Researcher: A phenylalanine on a loop of the target, an AIM24 family protein from Bacteroidota, is ringed by side chains from an 84-residue minibinder.

Target sequence: MATITLEALGAETGTFLSHAFDKVWLQNGVQGEGEMFILQQLPNQRVALACLGAETGKFLSHAFGNVGLQNGIQGEGEEWIMIDHGSGNVSFNCAGAEVGKTLSHAFGNVGLQNGYQGLGELWAMANV

Starting binder: NNFEPKTPEGRKALDDLQEEKRLWERLAASEDEDEQEDLMDQPFDLGIKIHNMFDDLSEEERAEMSKLAESSREFRQAWMARVQ

Here is the predicted structure of the unmutated complex.
């Protein structure tokens, strides 16, 4: 398992996927464990993203059609298909009910985008 | 900024993003714990709706939305730094 950060590309370059207060948002720079996830490999070429810090025990989730945090891996809502685009850049497709949607940012907000549209769905992944 | 959206979707998106900015500004300046607790989820809830408008906007509207979103970033960062 690797501890990673995920930098938004495109309009929000320089900000990082972050977890706080049961929310997911974009933080300027890596300020602490709030911007860190444990990348867990799962069966069937899926991954989970486990929060560190104050949200330890929670996982990045697409359950209920939004990006949020879930206590533990409850099902496919916390499972993602990571696609390597090269040069350290990745995207995360939803598994399960939200299949076809991708972890995204637009207008300073984190959400799910229909398909892969561009830099809003691309994240620079780095090992901590 | 005097940008005038040409569609109802563009107007709604810009209005919502301006409201989100106002919410972040208000949280960043607030010293009232009851106010903070009442408001702190609102910009996140609105942000979901704003994100989901992307596909409905023109290239010109998206560019203007990105400029406004950039101007609100400092207030979001200031608030989140206070509460973490």
């Amino acid at each position: 398992m690797a501890t990673i950060t995920l930098e938004a590309l495109g309009a929000e370059t320089g900000t990082f996927l972050s977890h706080a207060f049961d929310k997911v948002w974009l933080q300027n720079g890596v300020q602490g464990e709030g911007e860190m996830f444990i990348l867990q490999q799962l069966p069937n070429q899926r991954v989970a993203l486990a929060c560190l810090g104050a949200e330890t025990g929670k996982f990045l989730s697409h359950a209920f059609g939004n990006v949020g945090l879930q206590n533990g891996i409850q099902g496919e809502g916390e499972e993602w298909i990571m696609i390597d685009h090269g040069s350290g850049n990745v995207s995360f497709n939803c598994a399960g009910a939200e299949v076809g949607k991708t972890l995204s940012h637009a207008f300073g907000n984190v959400g799910l985008q229909n398909g892969y549209q561009g830099l809003g769905e691309l994240w620079a992944m780095a090992n901590v | 900024n005097n940008f005038e959206p040409k569609t109802p979707e563009g107007r709604k998106a810009l209005d919502d993003l301006q409201e989100e900015k106002r919410l972040w500004e208000r949280l960043a300046a607030s010293e009232d714990e009851d106010e903070q607790e009442d408001l702190m989820d609102q910009p996140f809830d609105l942000g979901i709706k704003i994100h989901n408008m992307f596909d409905d906007l023109s290239e010109e509207e998206r560019a203007e939305m990105s400029k406004l979103a950039e101007s609100s970033r400092e207030f979001r960062q200031a608030w989140m730094a206070r509460v973490q």

Modeller: That is the target's Phe107, surrounded by binder Ile50, Phe54, Leu57, Arg62, Met65 and Ala69. Nearby, binder His51 lies across the target's strands, and another patch forms around target Trp25. Every structure and binding effect here is computed, not measured. The best design so far serves as the template for each variant.

Researcher: Binder Phe44, in helix 2, rests against target Lys23 and Trp25. What does Phe44 to Tyr do?

Modeller: It ranks about the same, so the template stays. Tyrosine keeps both contacts and hydrogen-bonds to the backbone of target Val24. Gains may be offset by losses elsewhere, including binder Glu20's hydrogen bond to target Asn109.

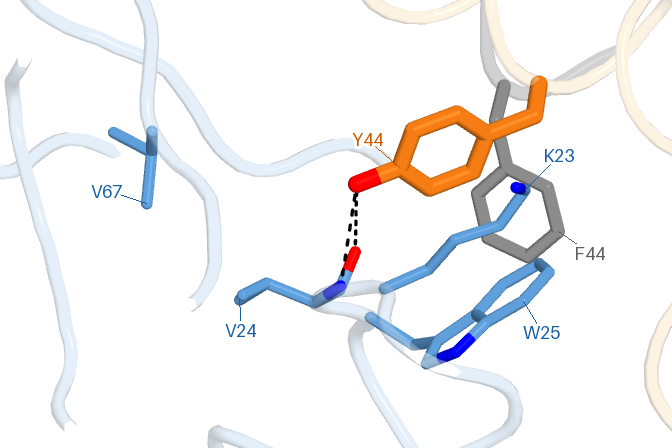
Phe44 to Tyr beside target Lys23, Val24 and Trp25, with the old side chain gray, the new one orange and target residues blue. Only one of the repeated predictions is pictured each time, with dashes for its possible hydrogen bonds; some don't hold up in repeat predictions, and the text doesn't count them.

Researcher: His51, also in helix 2, hydrogen-bonds to target Ser104 and touches His105, Ala106 and Asn109 through Leu112. What about His51 to Asn?

Modeller: That is predicted to diminish binding greatly, and no reliable bound arrangement emerges. Asparagine can hydrogen-bond too, but is probably too small to cover this surface.

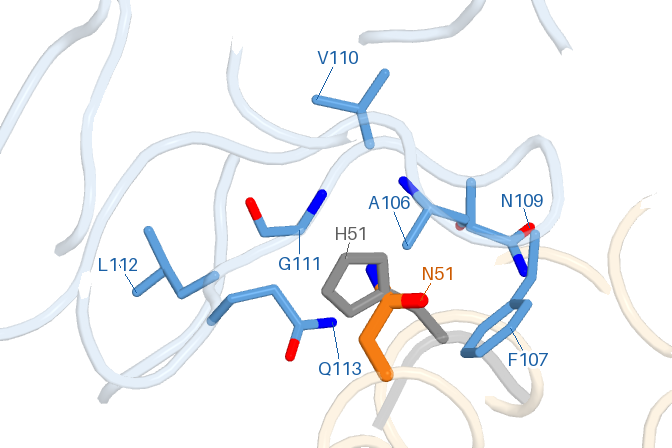
His51 to Asn near target Ala106, Asn109 and Gly111.

Researcher: In helix 3, Met65 leans on target Phe107. How does Met65 to Phe fare?

Modeller: It ranks worse. The ring still meets Phe107, while binder Glu20 loses its bond to target Asn109. A rigid ring may fit this crowded spot less well than flexible methionine.

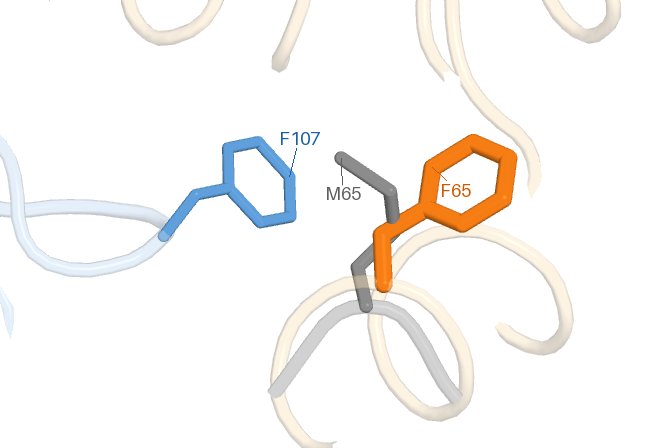
Met65 to Phe beside target Phe107.

Researcher: Take Glu20 to Gln, Asp55 to Leu and Met80 to Phe together. Glu20, in helix 1, bonds to target Asn109; Asp55, in helix 2, grazes target Gln113 and Asn114; Met80, in helix 3, touches target Phe21 and Trp25.

Modeller: The combination is predicted to boost binding and becomes the template. Gln20 keeps the hydrogen bond, Leu55 settles against target Gln113 and Gln117, and Phe80 contacts Trp25 but not Phe21. Binder Arg76 trades a bond to the target's Leu26 backbone for a salt bridge with its Glu12. Added nonpolar contact or less negative charge could help, but no single replacement can be credited.

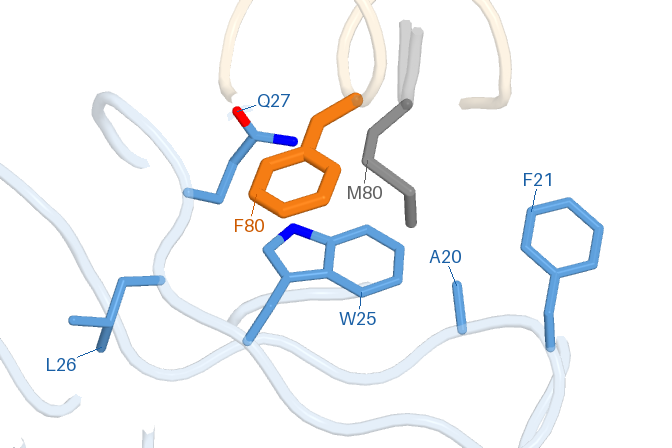
Met80 to Phe near target Phe21 and Trp25.

Researcher: What if Arg76, the helix 3 partner of target Glu12, becomes Leu?

Modeller: The variant ranks worse. Leucine reaches target Trp25, but that apparently does not make up for the lost charge pair.

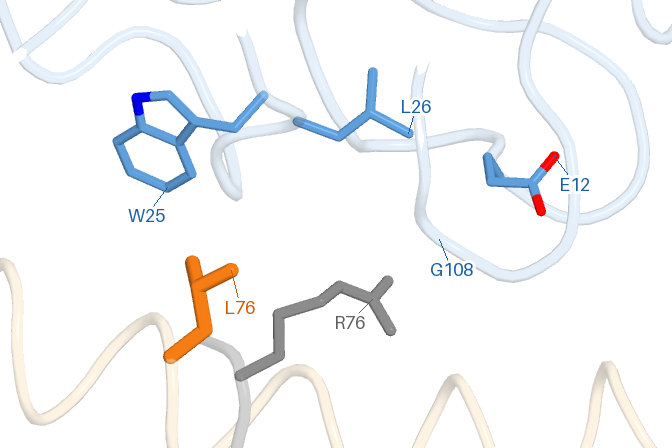
Arg76 to Leu with target Glu12 and Trp25.

Researcher: Phe54, in helix 2, sits against target Ala106 and Phe107. What follows from Phe54 to Ile?

Modeller: It is predicted to be very harmful. Isoleucine retains only Phe107, and binder Leu57 loses touch with that ring. A smaller, branched side chain probably cannot fill the space as phenylalanine does.

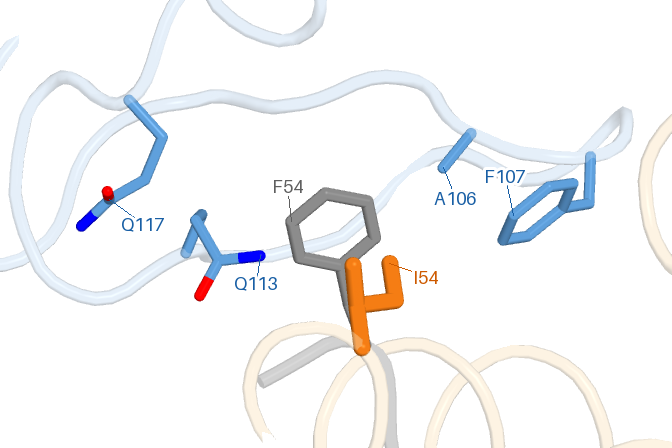
Phe54 to Ile beside target Ala106 and Phe107.

Researcher: Arg62, in helix 3, lies along target Phe107. And Arg62 to Glu?

Modeller: That ranks far worse. Glutamate hardly reaches the ring, and binder Ile50 also loses it. Arginine's length and positive charge can both suit an aromatic face, and glutamate offers neither.

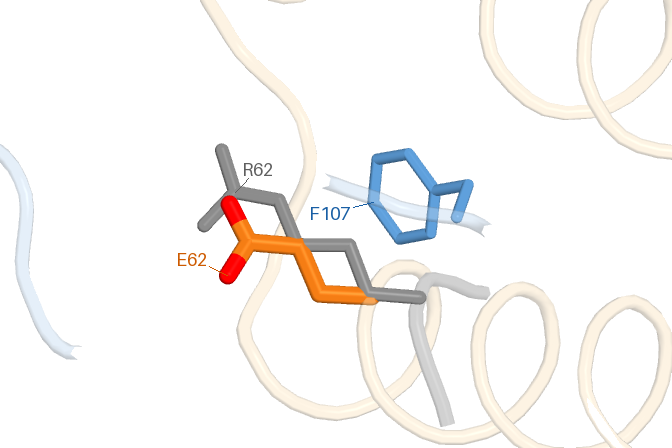
Arg62 to Glu beside target Phe107.

Researcher: Returning to the salt bridge with target Eglu12's acidic side chain, how does Arg76 to Thr compare?

Modeller: Binding is predicted to diminish. Threonine makes no lasting contact with the target. As with leucine, the missing salt bridge is the likely cost.

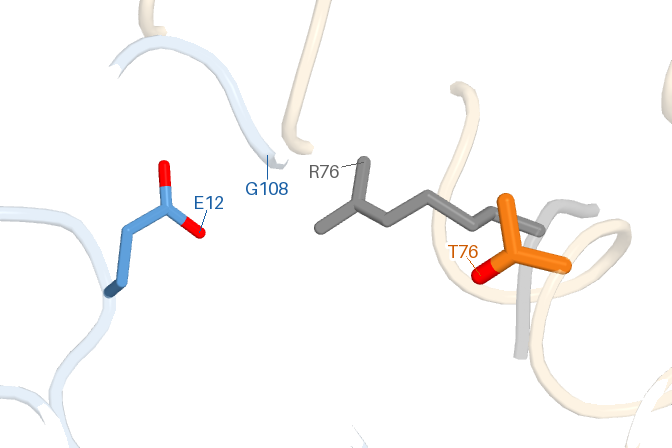
Arg76 to Thr near target Glu12 and Gly108.

Researcher: Consider Phe44 to Asp, Ile50 to Arg and Phe54 to Leu, all in helix 2. Phe44 meets target Lys23 and Trp25, Ile50 meets target Phe107, and Phe54 meets both Ala106 and Phe107.

Modeller: Together they rank far worse, and the binder cannot be placed with confidence. Putting charges into nonpolar contacts while removing aromatic rings is a plausible cause, though the effects cannot be separated.

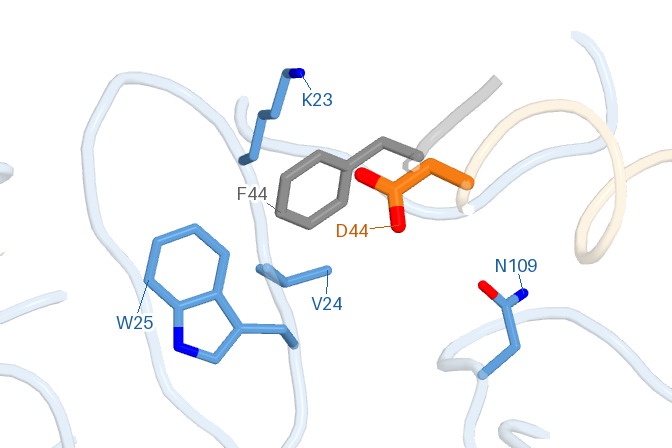
Phe44 to Asp near target Lys23, Val24 and Trp25.

Researcher: Leu55 touches target Gln113 and Gln117. What does Leu55 to Phe bring?

Modeller: This replacement is predicted to be harmful. Phenylalanine touches the same glutamines, so the contacts do not explain the drop.

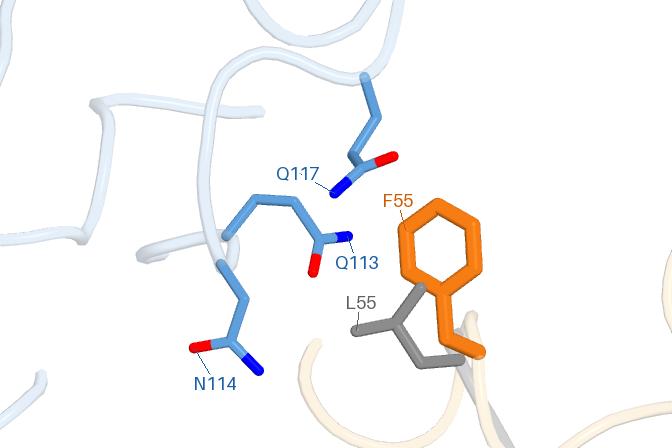
Leu55 to Phe with target Gln113, Asn114 and Gln117.

Researcher: His51 still bonds to target Ser104 and spans the neighboring strand surface. How about His51 to Thr?

Modeller: It ranks far worse. Threonine reaches only target Gly111, and binder Phe54 comes away from target Ala106 and Phe107. Like asparagine, it seems too short, and here the neighboring contacts suffer too.

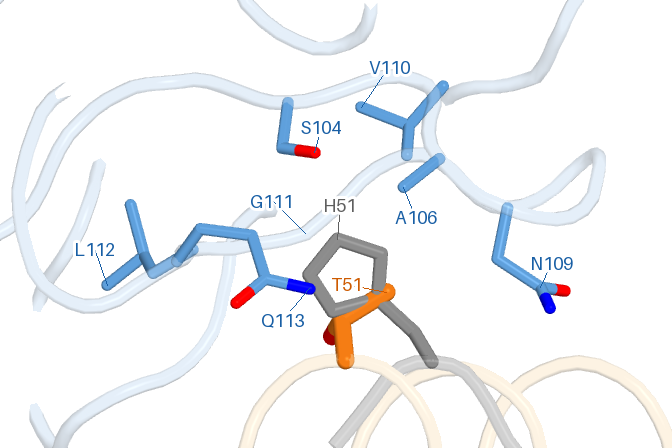
His51 to Thr near target Ser104, Asn109 and Gly111.

Researcher: Suppose we combine Gln20 to Thr, Gly47 to Ser and Arg62 to Tyr. Gln20 bonds to target Asn109, Gly47 in helix 2 just brushes it, and Arg62 flanks target Phe107.

Modeller: The set is predicted to diminish binding sharply, leaving no dependable model of the complex. Threonine may fall short of Asn109, or serine or tyrosine may crowd the interface; the cause is unresolved.

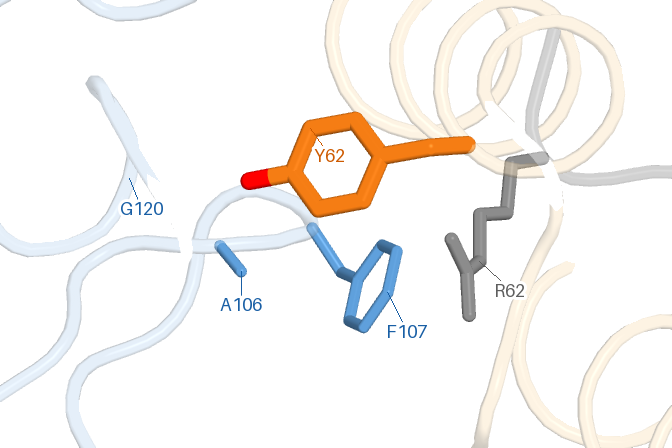
Arg62 to Tyr near target Ala106 and Phe107.

Researcher: What about Ile50 to Phe, Phe54 to Trp and Phe80 to Ile? Ile50 and Phe54 border target Phe107, Phe54 also touches Ala106, and Phe80 rests on target Trp25.

Modeller: This variant ranks far worse. Phe50 and Trp54 both keep Phe107. Phe50 adds target Asn109, while Trp54 exchanges Ala106 for target Gln113 and Gln117. Ile80 stays on Trp25. The larger rings may overfill the space around Phe107, but none of these changes is isolated.

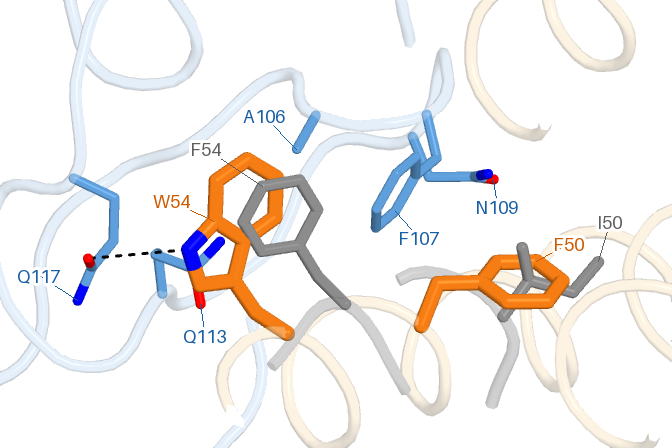
Phe54 to Trp and Ile50 to Phe around target Ala106, Phe107 and Asn109.

Researcher: How does Arg62 to Ile affect the side chain lying along target Phe107?

Modeller: It is predicted to be harmful, though less so than glutamate. Isoleucine maintains contact with the ring, which suggests that nonpolar contact supplies only part of what arginine offers.

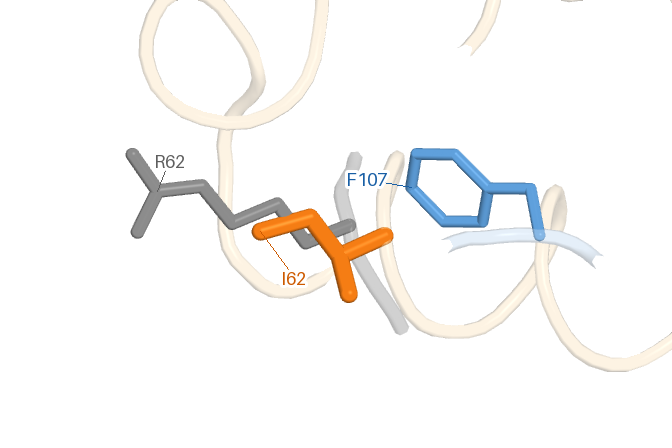
Arg62 to Ile beside target Phe107.

Researcher: Now Phe54 to Val, Leu57 to Arg and Phe80 to Tyr. Phe54 contacts target Ala106 and Phe107, Leu57 reaches Phe107 from a binder loop, and Phe80 contacts target Trp25.

Modeller: They rank far worse as a group. Val54 keeps both partners and Tyr80 adds target Gln27, but Arg57 finds no stable partner. Binder Arg76 loses its salt bridge, and binder Gln77 its bond to the target's Leu26 backbone. Thinner cover around Phe107 may contribute, alongside those losses.

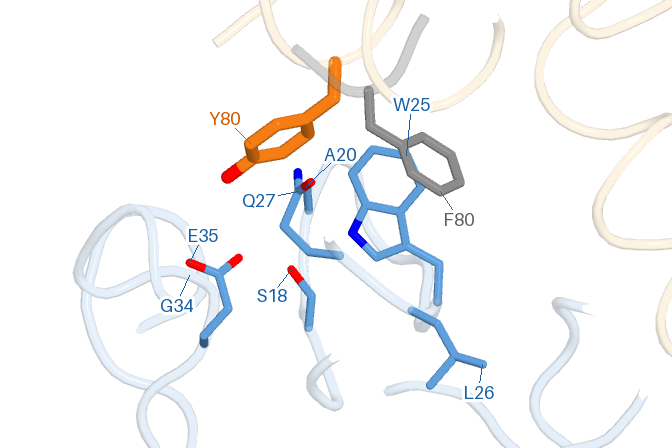
Phe80 to Tyr near target Trp25, Leu26 and Gln27.

Researcher: And Leu57 to Phe, Gln77 to Arg and Phe80 to Leu? Leu57 touches target Phe107 and Phe80 target Trp25, while Gln77, in helix 3, hydrogen-bonds to the backbone of target Leu26 and Asn28.

Modeller: A large loss of binding is predicted, with no trustworthy docked structure. Arginine may be unable to reproduce glutamine's backbone bonds, but either other replacement could be responsible.

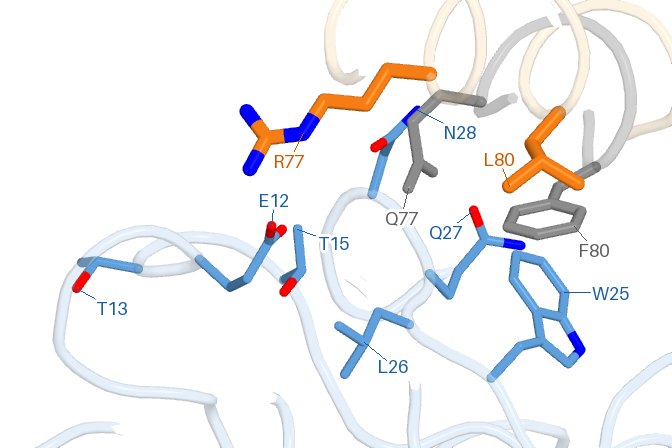
Gln77 to Arg and Phe80 to Leu near target Trp25, Leu26 and Asn28.

Researcher: What happens with His51 to Met, given histidine's bond to target Ser104 and its broad strand contact?

Modeller: It ranks better and becomes the template. Methionine gives up the hydrogen bond but lies against target Ser104, His105, Ala106, Asn109 and Gly111. Binder Leu17 also gains contact with target Phe107. Alongside asparagine and threonine, this suggests that filling the space matters more than hydrogen bonding.

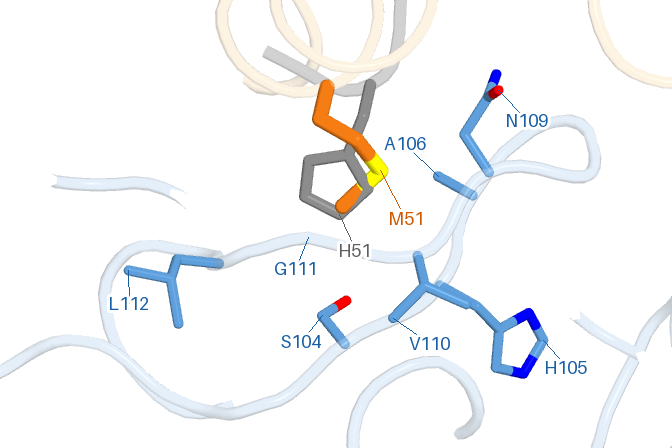
His51 to Met against target Ser104, His105, Ala106, Asn109 and Gly111.

Researcher: Ile48, in helix 2, touches target Asn66. What does Ile48 to Met do?

Modeller: The replacement is predicted to be harmless but no help, so the template keeps isoleucine. Methionine makes the same contact, suggesting some tolerance here.

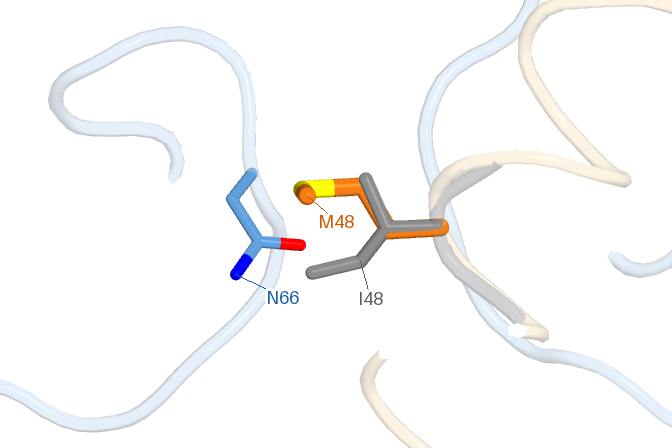
Ile48 to Met beside target Asn66.

Researcher: Which design is best overall?

Modeller: The one carrying Glu20 to Gln, His51 to Met, Asp55 to Leu and Met80 to Phe. It ranks far better than the start, with a confidently predicted interface.

Final binder: NNFEPKTPEGRKALDDLQEQKRLWERLAASEDEDEQEDLMDQPFDLGIKIMNMFLDLSEEERAEMSKLAESSREFRQAWFARVQ

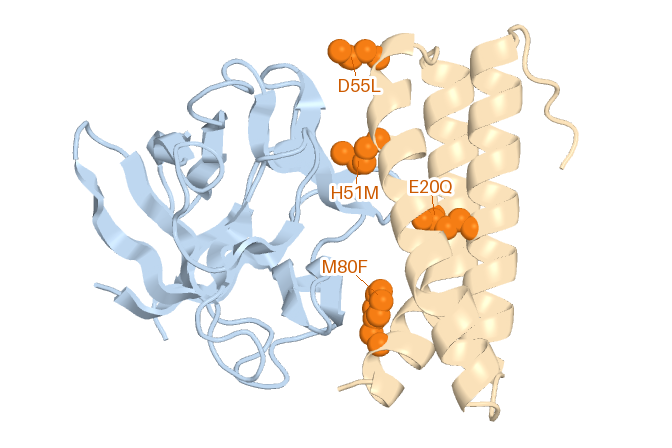
The whole final complex, with the target pale blue, the binder pale orange and side chains that differ from the start as orange spheres.

Researcher: So what does this target want from a binder?

Modeller: The predictions favor a close-fitting collar around target Phe107, with phenylalanine at binder position 54, arginine at 62 and methionine at 65. Ile50 and Leu57 belong to it too, though neither is varied alone. Position 51 does best with a long, flexible, nonpolar side chain across the strands, and 76 with arginine facing target Glu12. Position 44 accepts phenylalanine or tyrosine beside target Trp25, and 48 isoleucine or methionine. Gln20, Leu55 and Phe80 are favored as a set, and the best design retains Gln77's bonds to the target backbone. The predictions argue against short polar residues at 51, a smaller branched one at 54, negative charge at 62, losing the salt bridge at 76, and phenylalanine at 55 or 65.